Mutating a minibinder against a bS18 acetyltransferase

The surface covered by this 92-residue minibinder lay on the [ribosomal protein bS18]-alanine N-acetyltransferase from Burkholderiaceae. It ran from a helix across several strands and their neighboring loops, mixing nonpolar and aromatic patches with acidic and basic side chains. All structures and binding effects described here were computed, and experiments might show something different.

Target sequence: MSAEWSTPRTWSLSELNLQPMRLIDVPKVAAIESLLYEFPWTAGNFSDSINAGYRATVLIDPNHILLGYSVLMLAVDEAHLLNVSVARQHQGRGYGSHLIQHMLDSAKAAHMERMYLEVRPSNPRAAELYQRFGFNQIAVRKGYYPAHAGAREDALVMERPL

Starting binder sequence: DDILERMLEPQLNRIRLYMLRVGDDADELEEEFRAEAERIYEEFLERIEEVDESDGSEEEKEERKQEIHIEALQEMHQSLNELLLRRKERRR

Co-folded model of the target and the binder:
């Protein structure tokens, strides 16, 4: 069987399915994660998140293709956006924004007062996207992230009211 | 040890974020959490050992170990929730 090259179709957001991430989804999620980041979450990190009761979500197209995923932790009256990712070949189509909005809606429905996240200073596109969703930087965590050649990179801590 | 680190890391990250937002009682929070986490982890290990020593198929044992792992992770999360809630109530 020969593979045919095609550009992935862009779906309207109303055609997509947001559903709970299941343990059976984790191998595929972890595979995508490993292709996106120099320091990816492990399969264990995703499975532990599900098992801890965090709100882990997958974004699926009508052909059951995994487009992206997110992990949201609710803690007392605060929500924490721990991971939001879109498979590389599906980026640039509004799917990340869709996942972020879903997380905000979920946290608001759960009566959380605010949402927090961490982002690398070396990822200004993500920081700008979060700012458009109303997040503002409130602190810096020194050396939070691993970096190239054994170095460390700070994390920008961002916050938004719900 | 890897299991313990995986169990602790998410909650320790929450504590570090708490320190950045609220300030100076994070050392006490971390100390209190670690005491609870050690108790939870010791119970986890005892329950795993009991499953290992029990009668049952390997499949049944693995299912029971997974349940025990889930309960420990949830208990650590809830333990820190309680500590944070008490601190929030004191500040308001």
């Amino acid at each position: 069987m020969s593979a045919e090259w095609s550009t992935p179709r862009t779906w309207s957001l109303s055609e997509l399915n947001l559903q709970p991430m299941r343990l059976i989804d984790v191998p595929k999620v972890a595979a995508i994660e490993s292709l996106l980041y120099e320091f990816p979450w492990t399969a264990g990190n995703f499975s532990d998140s599900i098992n801890a009761g965090y709100r882990a979500t997958v974004l699926i197209d009508p052909n059951h293709i995994l487009l992206g995923y997110s992990v949201l932790m609710l803690a007392v009256d605060e929500a924490h956006l721990l991971n939001v990712s879109v498979a590389r070949q599906h980026q640039g189509r509004g799917y990340g924004s869709h996942l972020i909005q879903h997380m905000l809606d979920s946290a608001k429905a759960a009566h959380m007062e605010r949402m927090y996240l961490e982002v690398r200073p070396s990822n200004p596109r993500a920081a700008e996207l979060y700012q458009r969703f109303g997040f503002n930087q409130i602190a810096v965590r020194k050396g939070y992230y691993p970096a190239h050649a054994g170095a460390r990179e700070d994390a920008l801590v961002m916050e938004r009211p719900l | 040890d890897d299991i313990l680190e995986r169990m602790l890391e998410p909650q320790l990250n929450r504590i570090r974020l708490y320190m950045l937002r609220v300030g100076d009682d994070a050392d006490e929070l971390e100390e209190e959490f670690r005491a609870e986490a050690e108790r939870i982890y010791e119970e986890f290990l005892e329950r795993i050992e009991e499953v290992d020593e029990s009668d049952g198929s390997e499949e049944e044992k693995e299912e029971r170990k997974q349940e025990i792992h889930i309960e420990a992770l949830q208990e650590m999360h809830q333990s820190l929730n309680e500590l944070l809630l008490r601190r929030k109530e004191r500040r308001r």

The binder initially met this surface with two helices. On helix 1, R6 and R21 formed salt bridges with target D48 and E78, respectively, while R14 and L17 lay against the strands. On helix 3, L73 rested on the target helix, H77 sat against target Y54, M73 and A75, and K88 paired with target D77 and E113. Each design below was made from, and compared with, the best one so far, called the reference. Mutations always refer to the binder.

1. H69Y, in helix 3, was predicted to stabilize the complex. The histidine had only grazed target D48, whereas the tyrosine lay against it and formed a hydrogen bond. The longer reach of the phenol probably brought a donor within range of the carboxylate. Although binder L73 lost contact with target A52, and binder H77 lost its hydrogen bond to the backbone of target L74, this design became the reference.

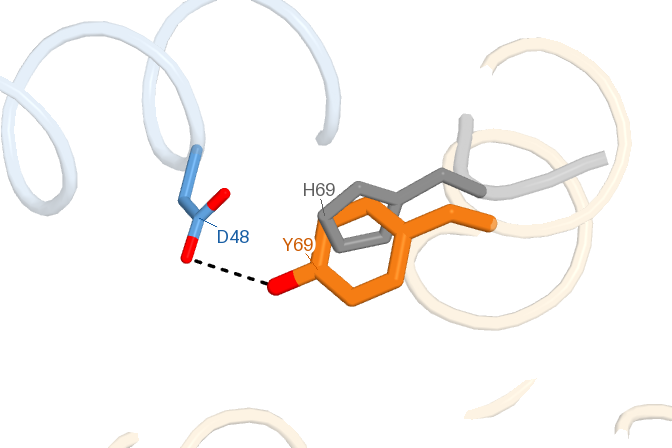
H69Y beside target D48, with the old side chain in gray, the new one in orange and the target in blue. The close-ups each come from a single predicted structure, whose polar contacts are dashed; the text follows the consensus of the predictions, so the two can differ.

2. With Y69Q+H77R+R92Q, predicted affinity decreased sharply, and the mutations were discarded. The binder could no longer be placed reliably on the target. In the reference, its Y69 had bonded to target D48 and its H77 had rested on target Y54 and M73, while R92, in a loop, had no lasting contact. Replacing the two interface rings with flexible polar chains was the likelier cause, though their effects could not be separated.

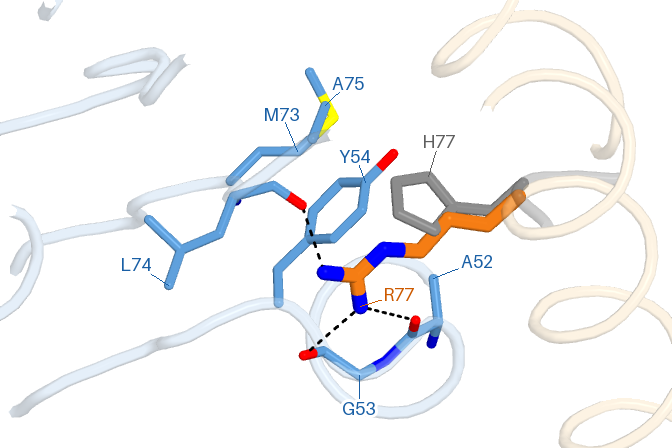
H77R with nearby target residues, including Y54, M73 and A75.

3. R6F+R14L, both in helix 1, was computed to be favorable. Position 6 traded its salt bridge with target D48 for packing against target W41 and N45. At position 14, leucine kept the contact with target M73 and added A75, E78 and Y116, suggesting that a compact nonpolar chain suited these strands. The binder also shifted, bringing its M7, E9 and P10 against target Y54, Y144 and L82, respectively, while its L17, L20 and R21 each lost some packing. Both mutations were kept and shared the credit.

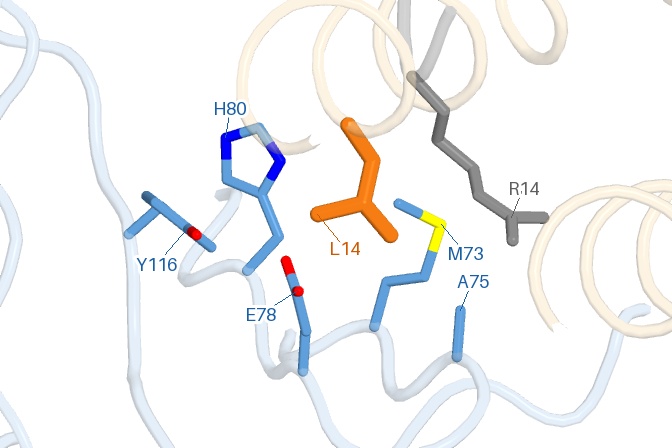
R14L among target M73, A75, E78, H80 and Y116.

4. The helix 3 mutant N81Q was predicted to bind more weakly, so the reference stood. Asparagine had touched target A75 and V76 and formed a hydrogen bond to the V76 backbone. Glutamine retained only the A75 contact. Both side chains end in an amide, but in this setting the extra methylene apparently moved that group out of register with its partner.

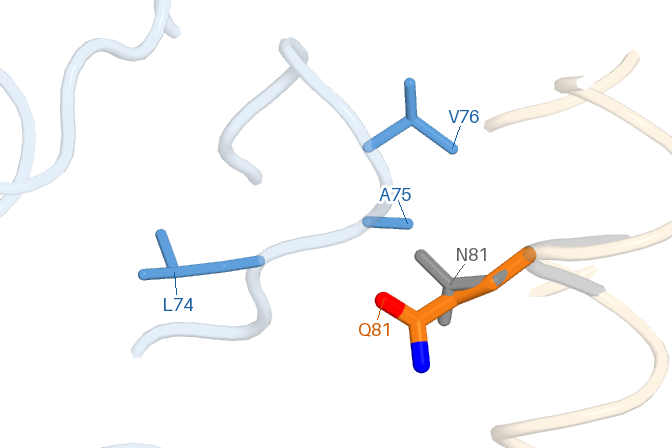
N81Q next to target L74, A75 and V76.

5. L73M, also in helix 3, was predicted to destabilize the complex greatly and was dropped. Methionine lay against target D48 and A52 just as leucine had, so the local contacts did not explain the size of the loss. Elsewhere, binder M7 left target Y54, binder N81 left target A75, and binder H77 lost a hydrogen bond to the backbone of target A52. The longer, unbranched chain may have altered how the binder was seated.

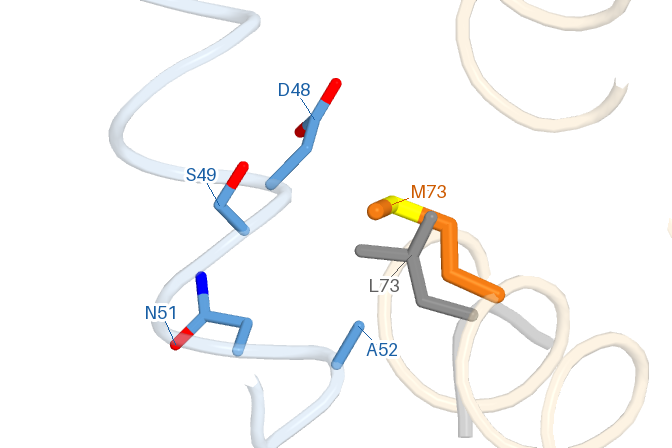
L73M alongside target D48, S49, N51 and A52.

6. L17E, in helix 1, was computed to be highly unfavorable and was not kept. Leucine had covered target Y116 and V157, and with glutamate no dependable bound arrangement emerged. Pressing a carboxylate onto this nonpolar patch would strip away its water, and nearby target E118 may have added charge repulsion.

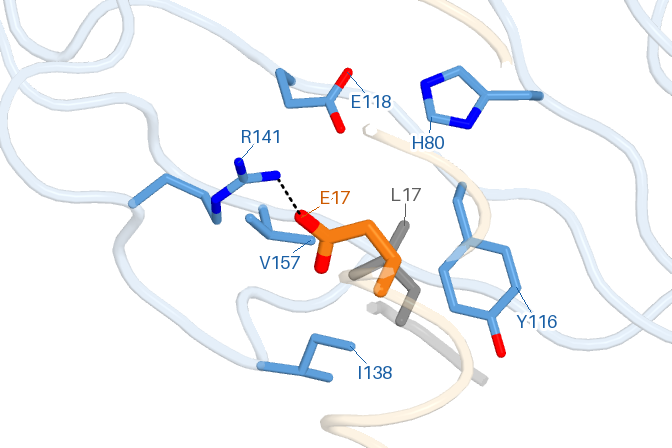
L17E with surrounding target residues, including Y116, E118 and V157.

7. The design carrying L80T+L84K in helix 3 was predicted to bind far worse, leaving the reference unchanged. Binder L80 had rested on target A75, and L84 had lightly brushed target A75 and V76. The mutant's position on the target was uncertain. A small polar residue and a charged one were plausibly poor partners for these aliphatic side chains, but either mutation could have dominated.

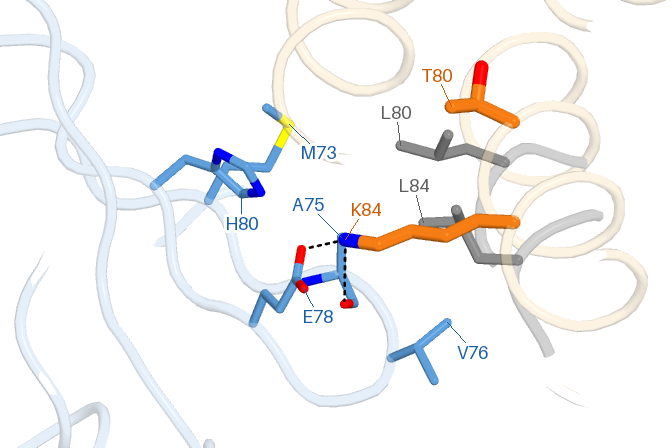
L80T+L84K near target M73, A75, V76, E78 and H80.

8. Predicted affinity decreased steeply for E9Q+R16K+L73I, and none of the three was retained. No trustworthy model of the complex was obtained. On helix 1, E9Q removed the charge that had paired with target R141, while R16K left a positive charge near that same arginine. On helix 3, L73I put a beta-branched residue, less suited to helices, where leucine had fitted against target D48 and A52. Any of these could have contributed.

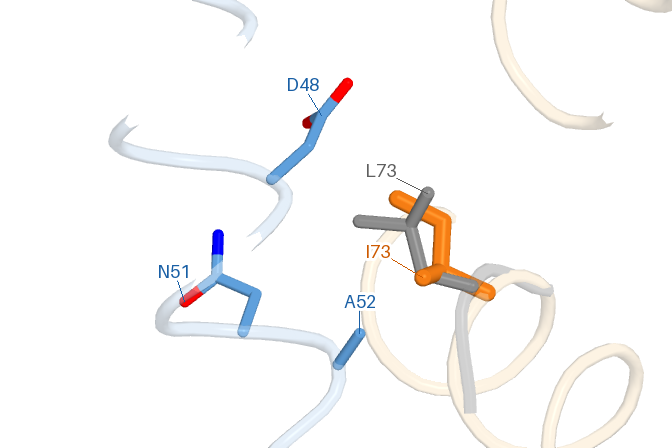
L73I beside target D48, N51 and A52.

9. L17F was predicted to bind more tightly and became the reference. Phenylalanine preserved leucine's contacts with target Y116 and V157 and reached target H80 and E118 as well. Its broad, uncharged ring probably covered the strands more fully. In addition, the backbone of binder P10 gained a hydrogen bond to target H80, and binder K88 settled against target V76.

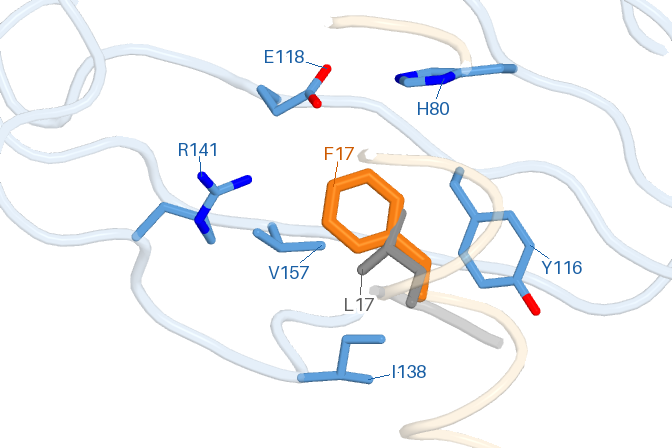
L17F among target residues including H80, Y116, E118 and V157.

10. D1G+L20I increased predicted affinity, and both were carried forward. Position 1, at the binder's N terminus, made no persistent contact before or after. In helix 1, L20 had packed against target I138, whereas isoleucine only skimmed I138 and A139. Binder L80 did gain a contact with target M73, but the contacts at the mutated sites offered no clear explanation.

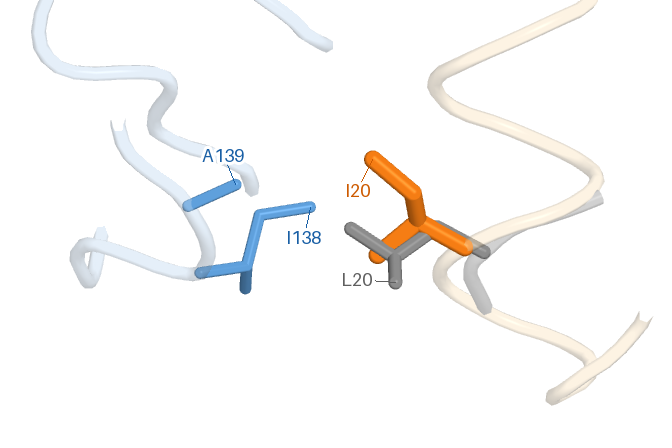
L20I next to target I138 and A139.

11. L14Y+L73Q was predicted to destabilize the complex severely and was set aside. The binder had no well-defined placement afterward. Its L14 had nestled against target M73, E78 and Y116, where tyrosine may have been too bulky. Its L73 had met target D48 and A52, where glutamine would supply less nonpolar surface. With both helices altered, the loss could not be assigned to one.

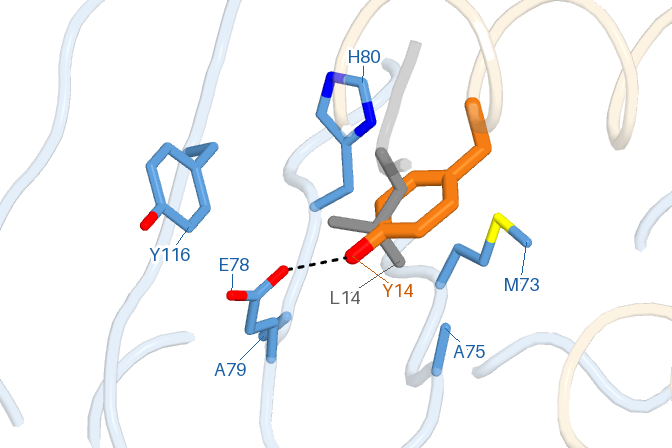
L14Y with neighboring target residues, including M73, E78 and Y116.

12. F6R+F17L, which restored two starting residues, left predicted affinity about the same, and the reference was retained. Arginine gave up target W41 and N45 but recovered the salt bridge with D48, and leucine touched the same target residues as F17 had. Binder M7 and E9 lost packing, and P10 lost its backbone hydrogen bond. In exchange, P10 met target Y54 and M73, and binder I20 met target R141. Helix 1 seemed to have two comparable ways of engaging the surface.

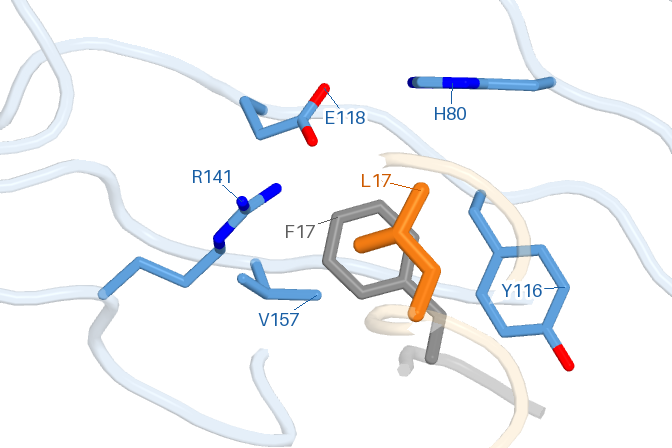
F17L among target H80, Y116, E118, R141 and V157.

13. On its own, F6V was computed to be strongly unfavorable, so phenylalanine stayed. Valine lost target W41 and scarcely reached N45. The hydrogen bonds from binder P10 to target H80 and from binder H77 to target A52 also disappeared, and H77 replaced binder L80 against target M73. Valine was probably too short to provide either the packing of phenylalanine or the salt bridge of arginine.

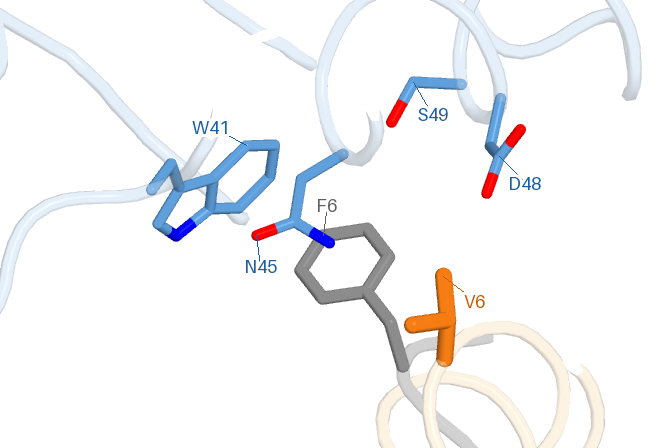
F6V near target W41, N45, D48 and S49.

14. The F17V+L85M design was predicted to bind worse and was not adopted. Valine held on to target Y116 but lost H80, E118 and V157. On helix 3, methionine made only glancing contact with target V76, where leucine had packed. Binder P10 and H77 again lost their hydrogen bonds, and binder K88 lost packing against target E78. Thinner coverage at either mutated site could have accounted for the result.

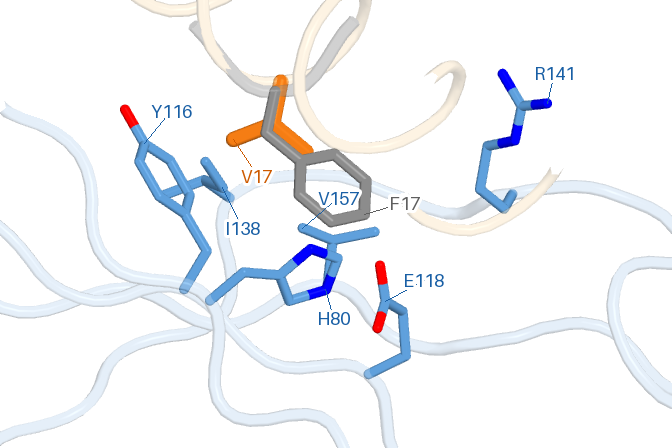
F17V with target residues including H80, Y116, E118 and V157.

15. P10Q+F17I+N81Q was predicted to bind better and became the reference. Binder Q10 stayed against target L82 without proline's backbone hydrogen bond, and removing a proline may have steadied helix 1. I17 kept target Y116, E118 and V157, while binder L14 took over the contact with target H80. Unlike in design 4, Q81 formed the hydrogen bond to the backbone of target V76, suggesting that its fit depended on context. Other contacts were both gained and lost, and no single mutation could be credited.

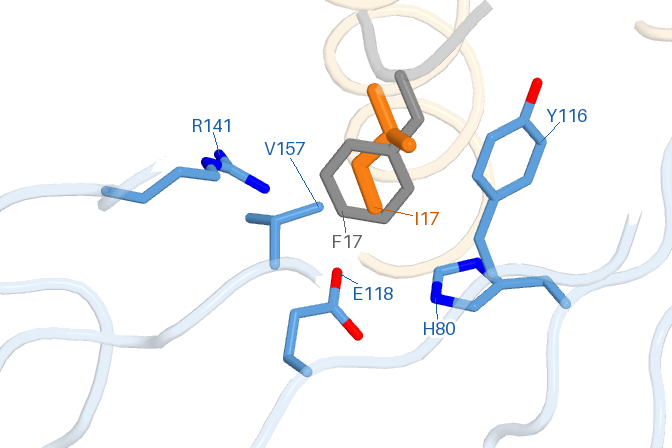
F17I beside target H80, Y116, E118, R141 and V157.

Design 15 was the best overall and was predicted to bind far more tightly than the start, with a confidently modelled interface. Relative to the starting sequence, it carried D1G+R6F+P10Q+R14L+L17I+L20I+H69Y+N81Q.

Final binder sequence: GDILEFMLEQQLNLIRIYMIRVGDDADELEEEFRAEAERIYEEFLERIEEVDESDGSEEEKEERKQEIYIEALQEMHQSLQELLLRRKERRR

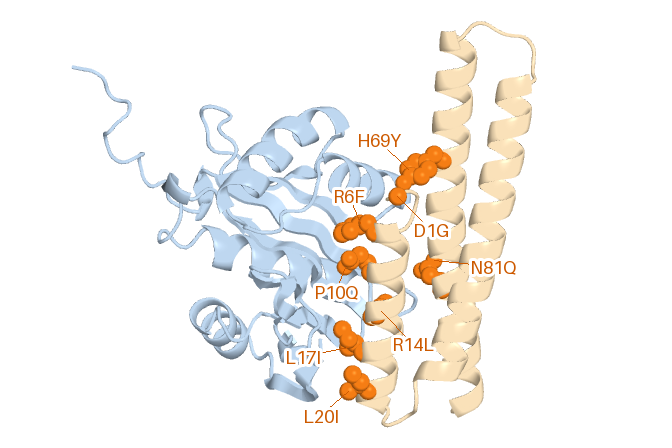
The whole final complex, with the target in pale blue, the binder in pale orange and side chains that differ from the start as orange spheres.

On binder helix 1, the predictions favored nonpolar coverage of the target strands: leucine at position 14 against target M73 and Y116, and phenylalanine, isoleucine or, in some settings, leucine at position 17 against target Y116 and V157. Position 6 appeared to need reach, either an aromatic ring for target W41 or an arginine for target D48. Binder Q11, N13 and R21 supplied polar contacts around this core, although they were never varied.

On helix 3, the predictions favored tyrosine at position 69 to bond with target D48, leucine at 73 against the target helix, and an amide at 81 able to bond with the backbone of target V76. Binder H77, L80, L84 and L85 seemed worth preserving, though they were changed only in combinations, and K88 paired with the target's acidic D77 and E78. The clearest things to avoid for predicted binding were a negative charge at 17, a side chain as short as valine at 6, and even a conservative replacement of leucine at 73.